Side-chain preferences of a nanobody modelled against a bacterial ABM domain

A leucine on one strand of the target, a bacterial ABM domain-containing protein, offers a binder both a hydrophobic side chain to rest against and a backbone open to hydrogen bonding. The site around it includes the face of a helix and a proline-rich loop near the N terminus.

The target sequence is: MSEQAGPIAQTPAPPYTAVIFTSLRTEGDHGYAVMSARMTELASQQPGFLGVESAREGVGITVSYWRDDDAAAAWKQVAEHLIAQERGRAVWYDDYVVRVATVTRAYGPKGTS

The binder is a nanobody (VHH) with the starting sequence: QLQLVESGGGLVQAGGSMRLSCAASGTLIINAMGWHRQAPGKQRELVARILSRFLIYDDSVKGRFTISRDNTKNTVYLQMNSLKVEDTAVYYCAAKAFDRGPNPETKEYWGQGTQVTVSS

All structures and outcomes described here are computed predictions, and none has been checked by experiment. In the starting complex that leucine, target Leu50, meets Phe98 and Pro104 of the binder's third complementarity-determining region (CDR3), while its backbone hydrogen bonds to Asn31 of CDR1. In CDR2, Leu51 and Phe54 lie against the target helix, and Arg49 forms a salt bridge with target Glu41. Each candidate is made by substitution in the baseline, the best binder so far, and is compared with it.

Phe54Tyr adds a hydroxyl to the CDR2 ring that rests on target Ser36, Ala37 and Thr40. Predicted affinity is essentially unchanged, and the baseline stands. The tyrosine keeps target Ala37 and Thr40 but leaves Ser36, and binder framework residue Arg69 parts from target Pro7. The helix appears to accept either aromatic ring.

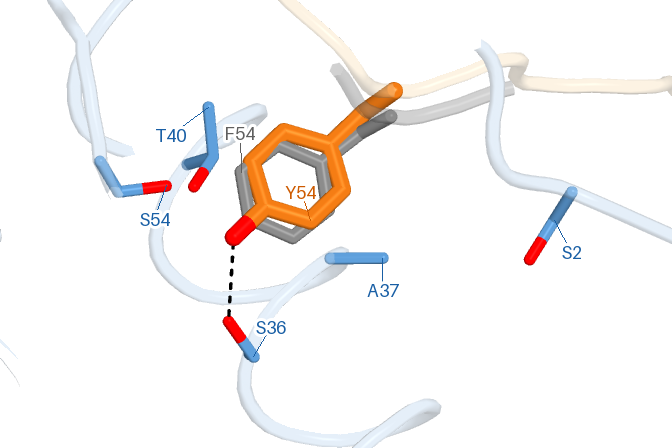
Phe54Tyr is shown with the old side chain in gray, the new one in orange and target residues, including Ser36, Ala37 and Thr40, in blue. Each close-up shows one of several predicted models, with close polar atoms joined by dashes; only those that persist from model to model count as bonds in the text.

Pro104Tyr replaces the CDR3 proline that sits against target Pro12, Leu50 and Arg67. Predicted affinity is far lower, so the proline stays. The tyrosine cannot be placed reliably, but a large ring plausibly fits poorly where a compact one lay.

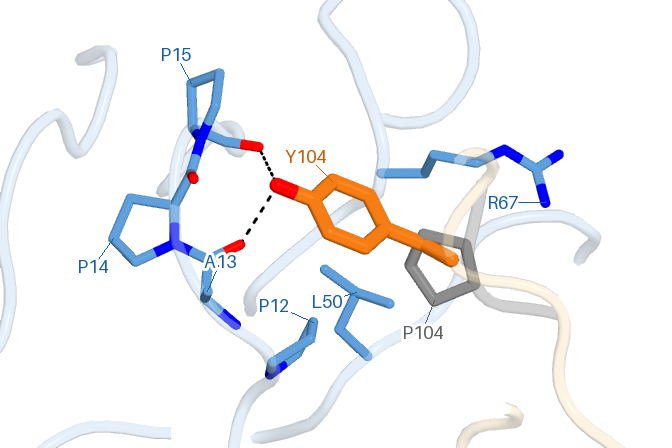
Pro104Tyr is shown near target Pro12, Leu50 and Arg67.

Arg53Gln + Gly101Thr changes a CDR2 arginine that hydrogen bonds to target Ser54 and a CDR3 glycine with no stable contact. The candidate has higher predicted affinity and becomes the baseline. Gln53 keeps the bond to target Ser54, adds one to the backbone of target Gly6 and packs against both, whereas Thr101 only grazes target Pro12 and Ala13. Binder Pro102 now meets target Ala13, and binder Asn103 bonds to target Arg67. In exchange, binder Phe54, Pro104 and Thr106 lose contacts with target Ala37, Arg67 and Phe49, respectively. A better polar fit in CDR2 or a resettled CDR3 could explain the gain, and the two cannot be separated.

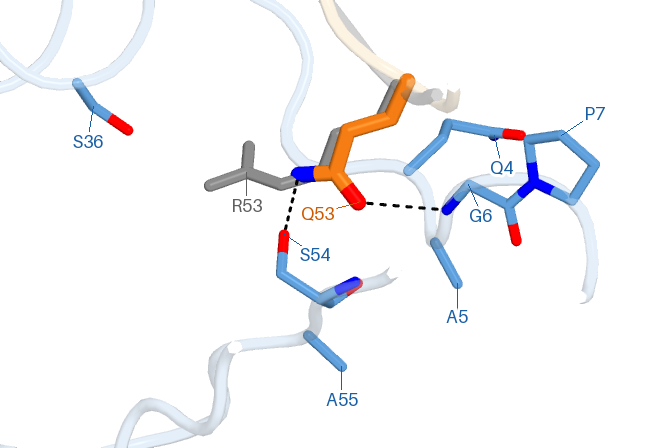
Arg53Gln is shown with target Gly6, Pro7 and Ser54.

Thr101Met + Pro104Met puts methionines in place of the threonine that skims target Pro12 and Ala13 and the proline that lies on target Pro12 and Leu50. The pair gives much lower predicted affinity and is set aside. Neither methionine has a dependable modelled position, although losing the proline's rigidity is a possible cause.

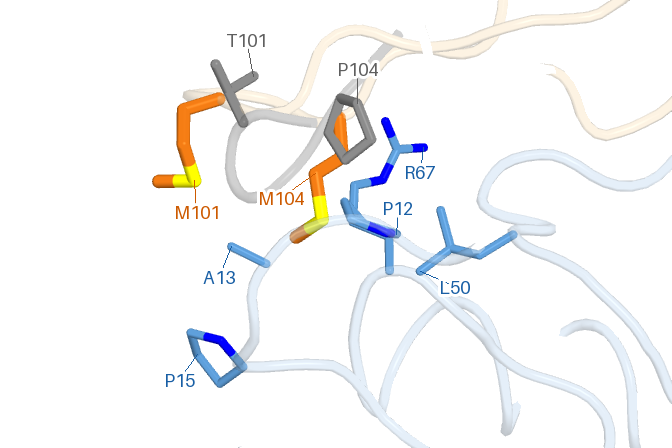
Thr101Met + Pro104Met is shown beside target Pro12, Ala13, Leu50 and Arg67.

Leu51Tyr + Thr101Ile alters the same threonine along with the CDR2 leucine that contacts target Thr40, Ser44 and Phe49. Predicted affinity is lower, and neither substitution is kept. Tyr51 hydrogen bonds to target Ser44 but gives up Thr40 and Phe49, while Ile101 remains peripheral. The new bond may be a poor trade for the lost packing, though either substitution could contribute.

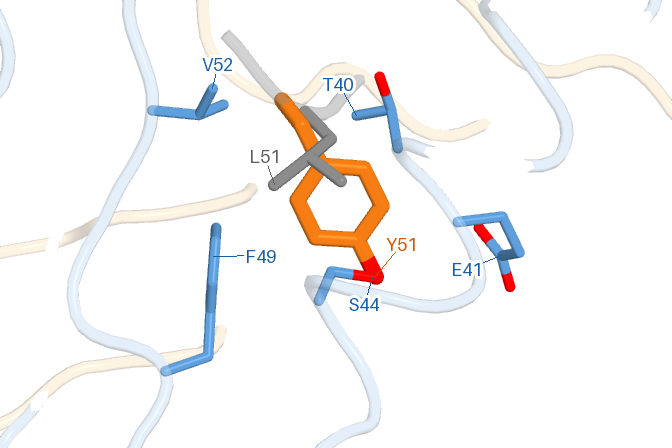
Leu51Tyr is shown with target Thr40, Ser44 and Phe49.

Arg100Phe replaces a CDR3 arginine whose backbone hydrogen bonds to that of target Ala13. The result is a far lower predicted affinity, and the arginine remains. No trustworthy placement emerges for the phenylalanine. Since it could in principle make the same backbone bond, that contact does not explain the loss.

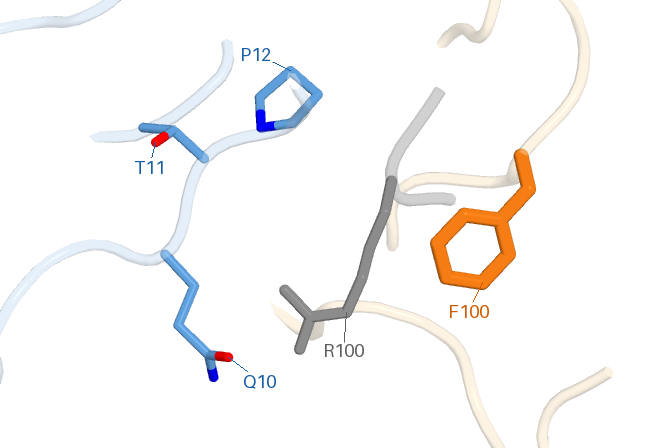
Arg100Phe is laid onto the baseline's pose, near target Gln10, Thr11 and Pro12.

Leu51Val + Gln53Pro shortens the leucine on target Thr40, Ser44 and Phe49 and removes the glutamine bonded to target Gly6 and Ser54. Predicted affinity stays about level, leaving the baseline in place. Val51 keeps the leucine's partners, but Pro53 makes only faint contact. Binder Ser52 lets go of target Val52, while binder Asn31 gains a bond to the backbone of target Phe49, so gains and losses may cancel.

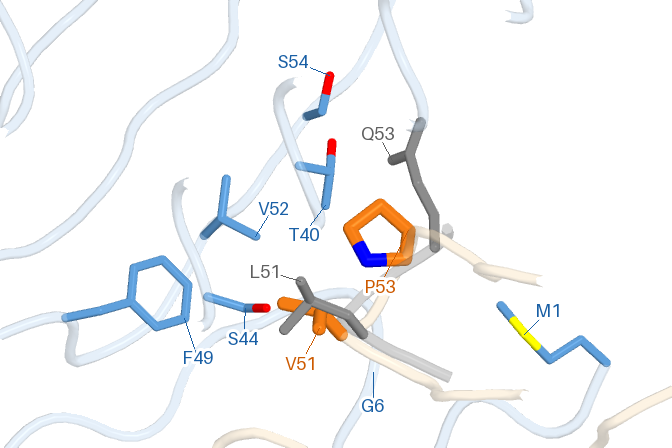
Leu51Val + Gln53Pro is shown with target Gly6, Thr40, Ser44, Phe49, Val52 and Ser54.

Phe54Lys + Ile56Asp introduces charges at CDR2 positions that rest on target Thr40 and Glu41, respectively. Predicted affinity is much lower, and the candidate is dropped. The new side chains have no reliable geometry. On chemical grounds, the pair removes hydrophobic cover from the helix and may set an aspartate against the like charge of target Glu41.

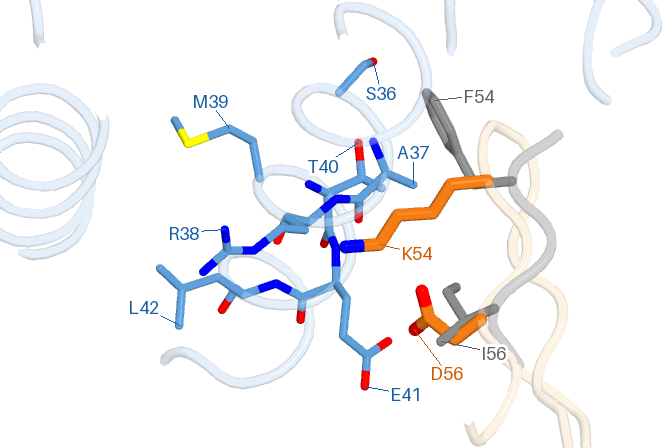
Phe54Lys + Ile56Asp is laid onto the baseline's pose, beside target Ser36, Ala37, Thr40 and Glu41.

Asp99Pro changes a CDR3 residue that only brushes target Pro12. Predicted affinity is higher, and Pro99 joins the baseline. The proline touches the target just as lightly, so contacts offer no explanation. It may stiffen the loop in a suitable shape, or removing the charge may help.

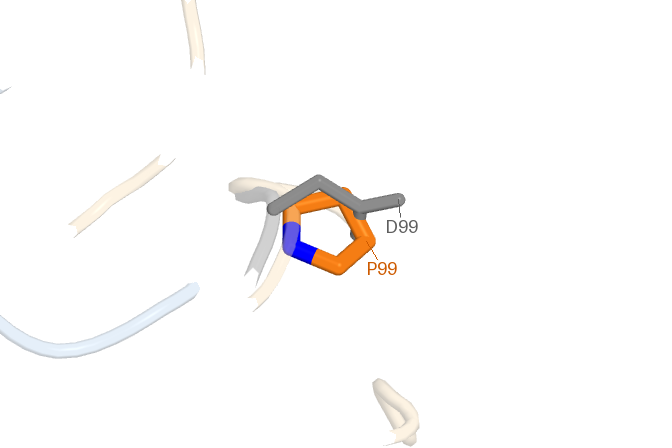
Asp99Pro is shown with no target residue close enough to be drawn.

Leu51Ile moves the branch point of the side chain lying on target Thr40, Ser44 and Phe49. With higher predicted affinity, this candidate becomes the baseline. Ile51 keeps target Thr40 and Ser44 but leaves Phe49, and binder Phe98 leaves target Thr11. Binder Asn31 now packs against target Phe49 and Leu50 and adds a bond to the Phe49 backbone. Asn31 gains that bond in the Val51 candidate too, which suggests that β-branching at position 51 lets CDR1 settle closer.

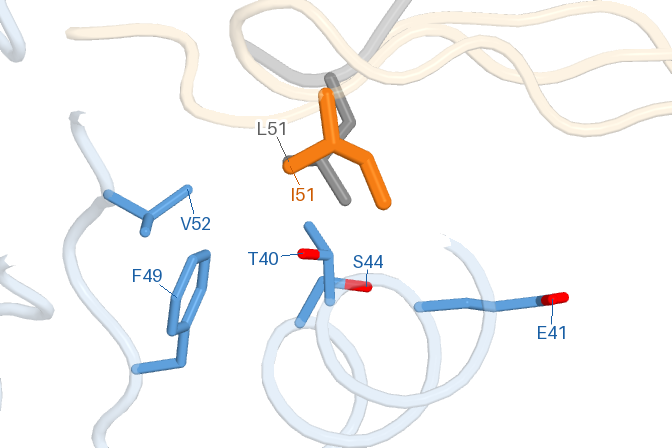
Leu51Ile is shown with target Thr40, Ser44 and Phe49.

Ile51Phe puts an aromatic ring where the isoleucine meets target Thr40 and Ser44. Predicted affinity is lower, and Ile51 is retained. The ring reaches the same residues, but binder Asn31 loses its bonds to the backbone of target Phe49 and Leu50. The extra bulk probably holds CDR1 away from the strand.

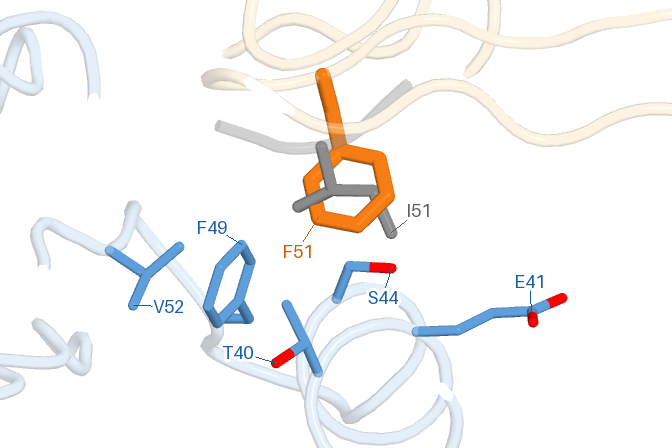
Ile51Phe is shown beside target Thr40, Ser44 and Phe49.

Ile51Tyr places a hydroxyl-bearing ring at that same contact with target Thr40 and Ser44. Here predicted affinity is far lower, and the baseline holds. The tyrosine adds a hydrogen bond to target Ser44, yet binder Asn31 loses its bond to target Phe49 and its packing with Leu50, and the salt bridge from binder Arg49 to target Glu41 breaks. Both rings thus seem to disturb their neighbours.

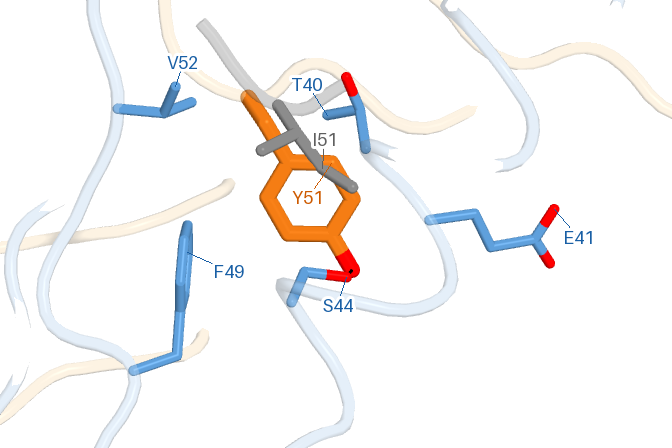
Ile51Tyr is shown with target Thr40, Glu41, Ser44 and Phe49.

Gln53Asp exchanges the amide bonded to target Gly6 and Ser54 for a shorter acid. There is no clear change in predicted affinity, and Gln53 stays. The aspartate keeps the bond to target Gly6 and trades Ser54 for packing against Pro7, apparently an even exchange.

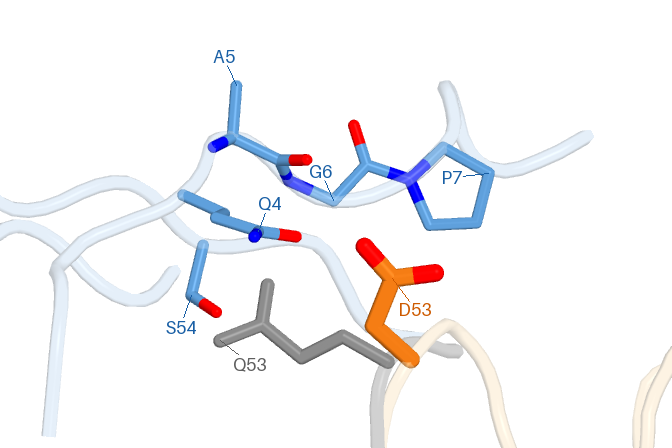
Gln53Asp is shown near target Gly6, Pro7 and Ser54.

Ser52Leu + Pro99Met replaces the CDR2 serine bonded to the backbone of target Val52 and the proline that skims target Pro12. Predicted affinity is much lower, so neither is carried forward. Leu52, whose side chain cannot hydrogen bond, lies instead against target Pro7, Ile8, Ala9 and Glu53, and binder Gln53 and Phe54 rearrange their contacts. Met99 scarcely reaches the target. A displaced CDR2, a looser CDR3 or both may be responsible.

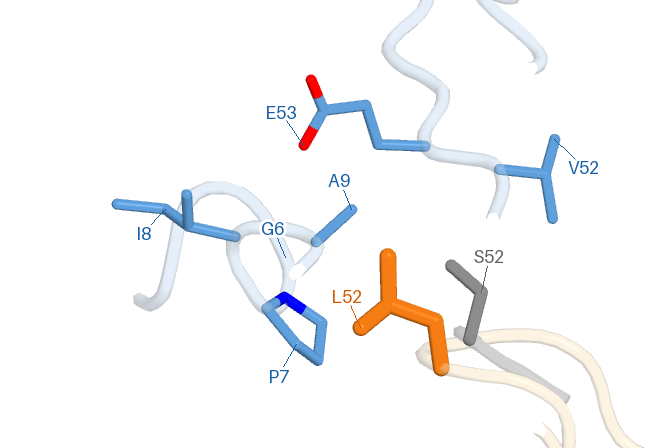
Ser52Leu is shown with target Pro7, Ile8, Ala9, Val52 and Glu53.

Ile29Thr + Lys96Asn alters a CDR1 isoleucine resting on target Gln10 and Thr11 and a CDR3 lysine at the fringe of target Ser44 and Gln45. The candidate has lower predicted affinity and is not adopted. Thr29 holds only target Gln10, and Asn96 grazes target Ser44. Binder Phe54 leaves target Ser36, although binder Arg49, Phe98 and Thr106 gain contacts. Reduced packing on the target loop is a possible cause, but the evidence is mixed.

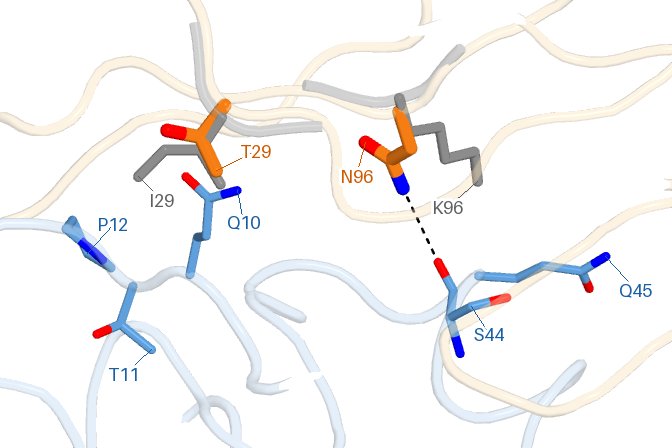
Ile29Thr + Lys96Asn is shown with target Gln10, Thr11, Ser44 and Gln45.

Thr101Val + Pro104Asn changes the threonine near target Pro12 and Ala13 and the proline that, in this baseline, contacts target Pro12, Leu50 and Arg67. Predicted affinity is far lower, and the baseline is unchanged. Val101 stays marginal, Asn104 makes no lasting contact, and binder Asn31 detaches from target Leu50. A polar amide seems a poor match for this largely hydrophobic patch.

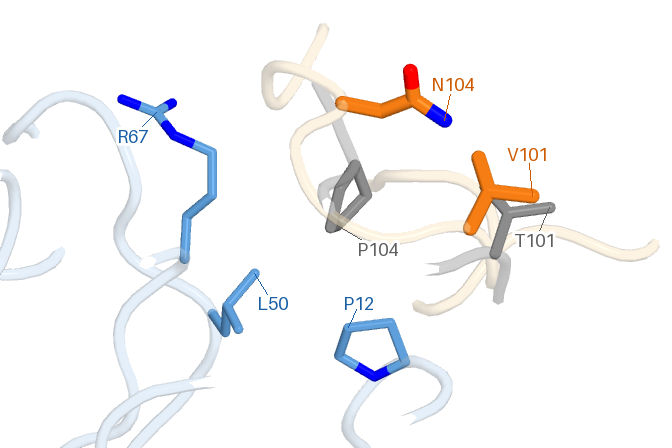
Thr101Val + Pro104Asn is shown beside target Pro12, Leu50 and Arg67.

Gln53Gly + Pro104Tyr removes the side chain bonded to target Gly6 and Ser54 and enlarges the one on target Pro12, Leu50 and Arg67. The combination has much lower predicted affinity and is discarded. Gly53 makes little contact, Tyr104 misses target Leu50, and binder Pro102 leaves target Ala13, among other shifts. Pro104Tyr alone is similarly costly in the starting design, so it probably accounts for much of the loss.

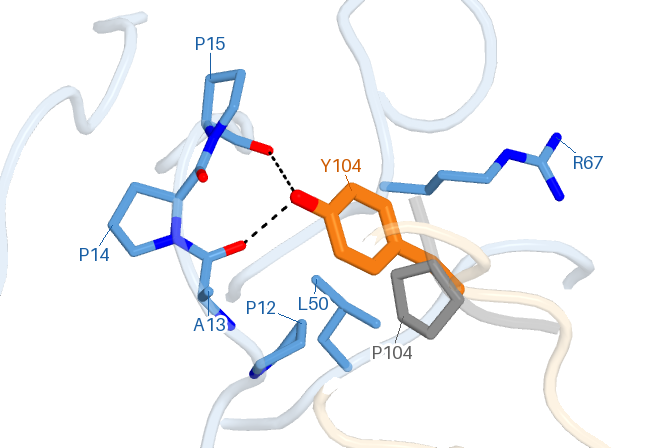
Pro104Tyr is shown with target Pro12, Ala13, Leu50 and Arg67.

Arg100His + Pro104Ile replaces the same proline and the arginine that now bonds to target Ser113 as well as Ala13. Predicted affinity is far lower, and both original residues stay. His100 preserves the backbone bond to target Ala13 but loses Ser113. Ile104 covers target Pro12 and Leu50, but neither it nor binder Asn103 packs against target Arg67. Hydrophobicity alone may not replace the proline, although the histidine could share the blame.

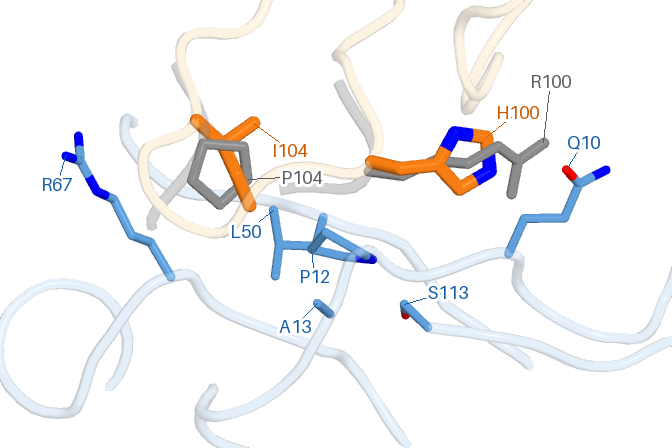
Arg100His + Pro104Ile is shown with target Pro12, Ala13, Leu50, Arg67 and Ser113.

The best design overall carries Leu51Ile + Arg53Gln + Asp99Pro + Gly101Thr. Its predicted affinity is far higher than that of the starting nanobody, and its interface is modelled with moderate confidence.

Its sequence is: QLQLVESGGGLVQAGGSMRLSCAASGTLIINAMGWHRQAPGKQRELVARIISQFLIYDDSVKGRFTISRDNTKNTVYLQMNSLKVEDTAVYYCAAKAFPRTPNPETKEYWGQGTQVTVSS

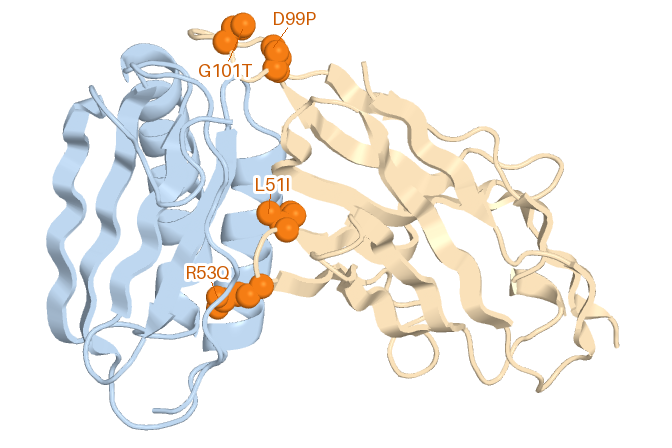
The whole final complex is shown with the target in pale blue, the binder in pale orange and the side chains that differ from the start as orange spheres.

Along the target helix, the predictions favor a compact aliphatic side chain at binder position 51, with isoleucine the best tried, and an aromatic ring at 54, supported by binder Ile56 and Arg49 at target Glu41. Along the strand they favor small polar residues, binder Asn31 and Ser52, that bond to the target backbone. Binder position 53 is more permissive, with glutamine and aspartate about equal. Around target Pro12 and Leu50, the preferred CDR3 keeps Phe98, Pro99, Arg100 and especially Pro104, while binder Ile29 covers the adjoining stretch of target loop. The predictions argue against aromatic bulk at binder positions 51, 100 and 104. Less directly, from paired substitutions, they also disfavor other replacements of Pro104, charges at 54 and 56, leucine at 52, and threonine at 29 together with asparagine at 96.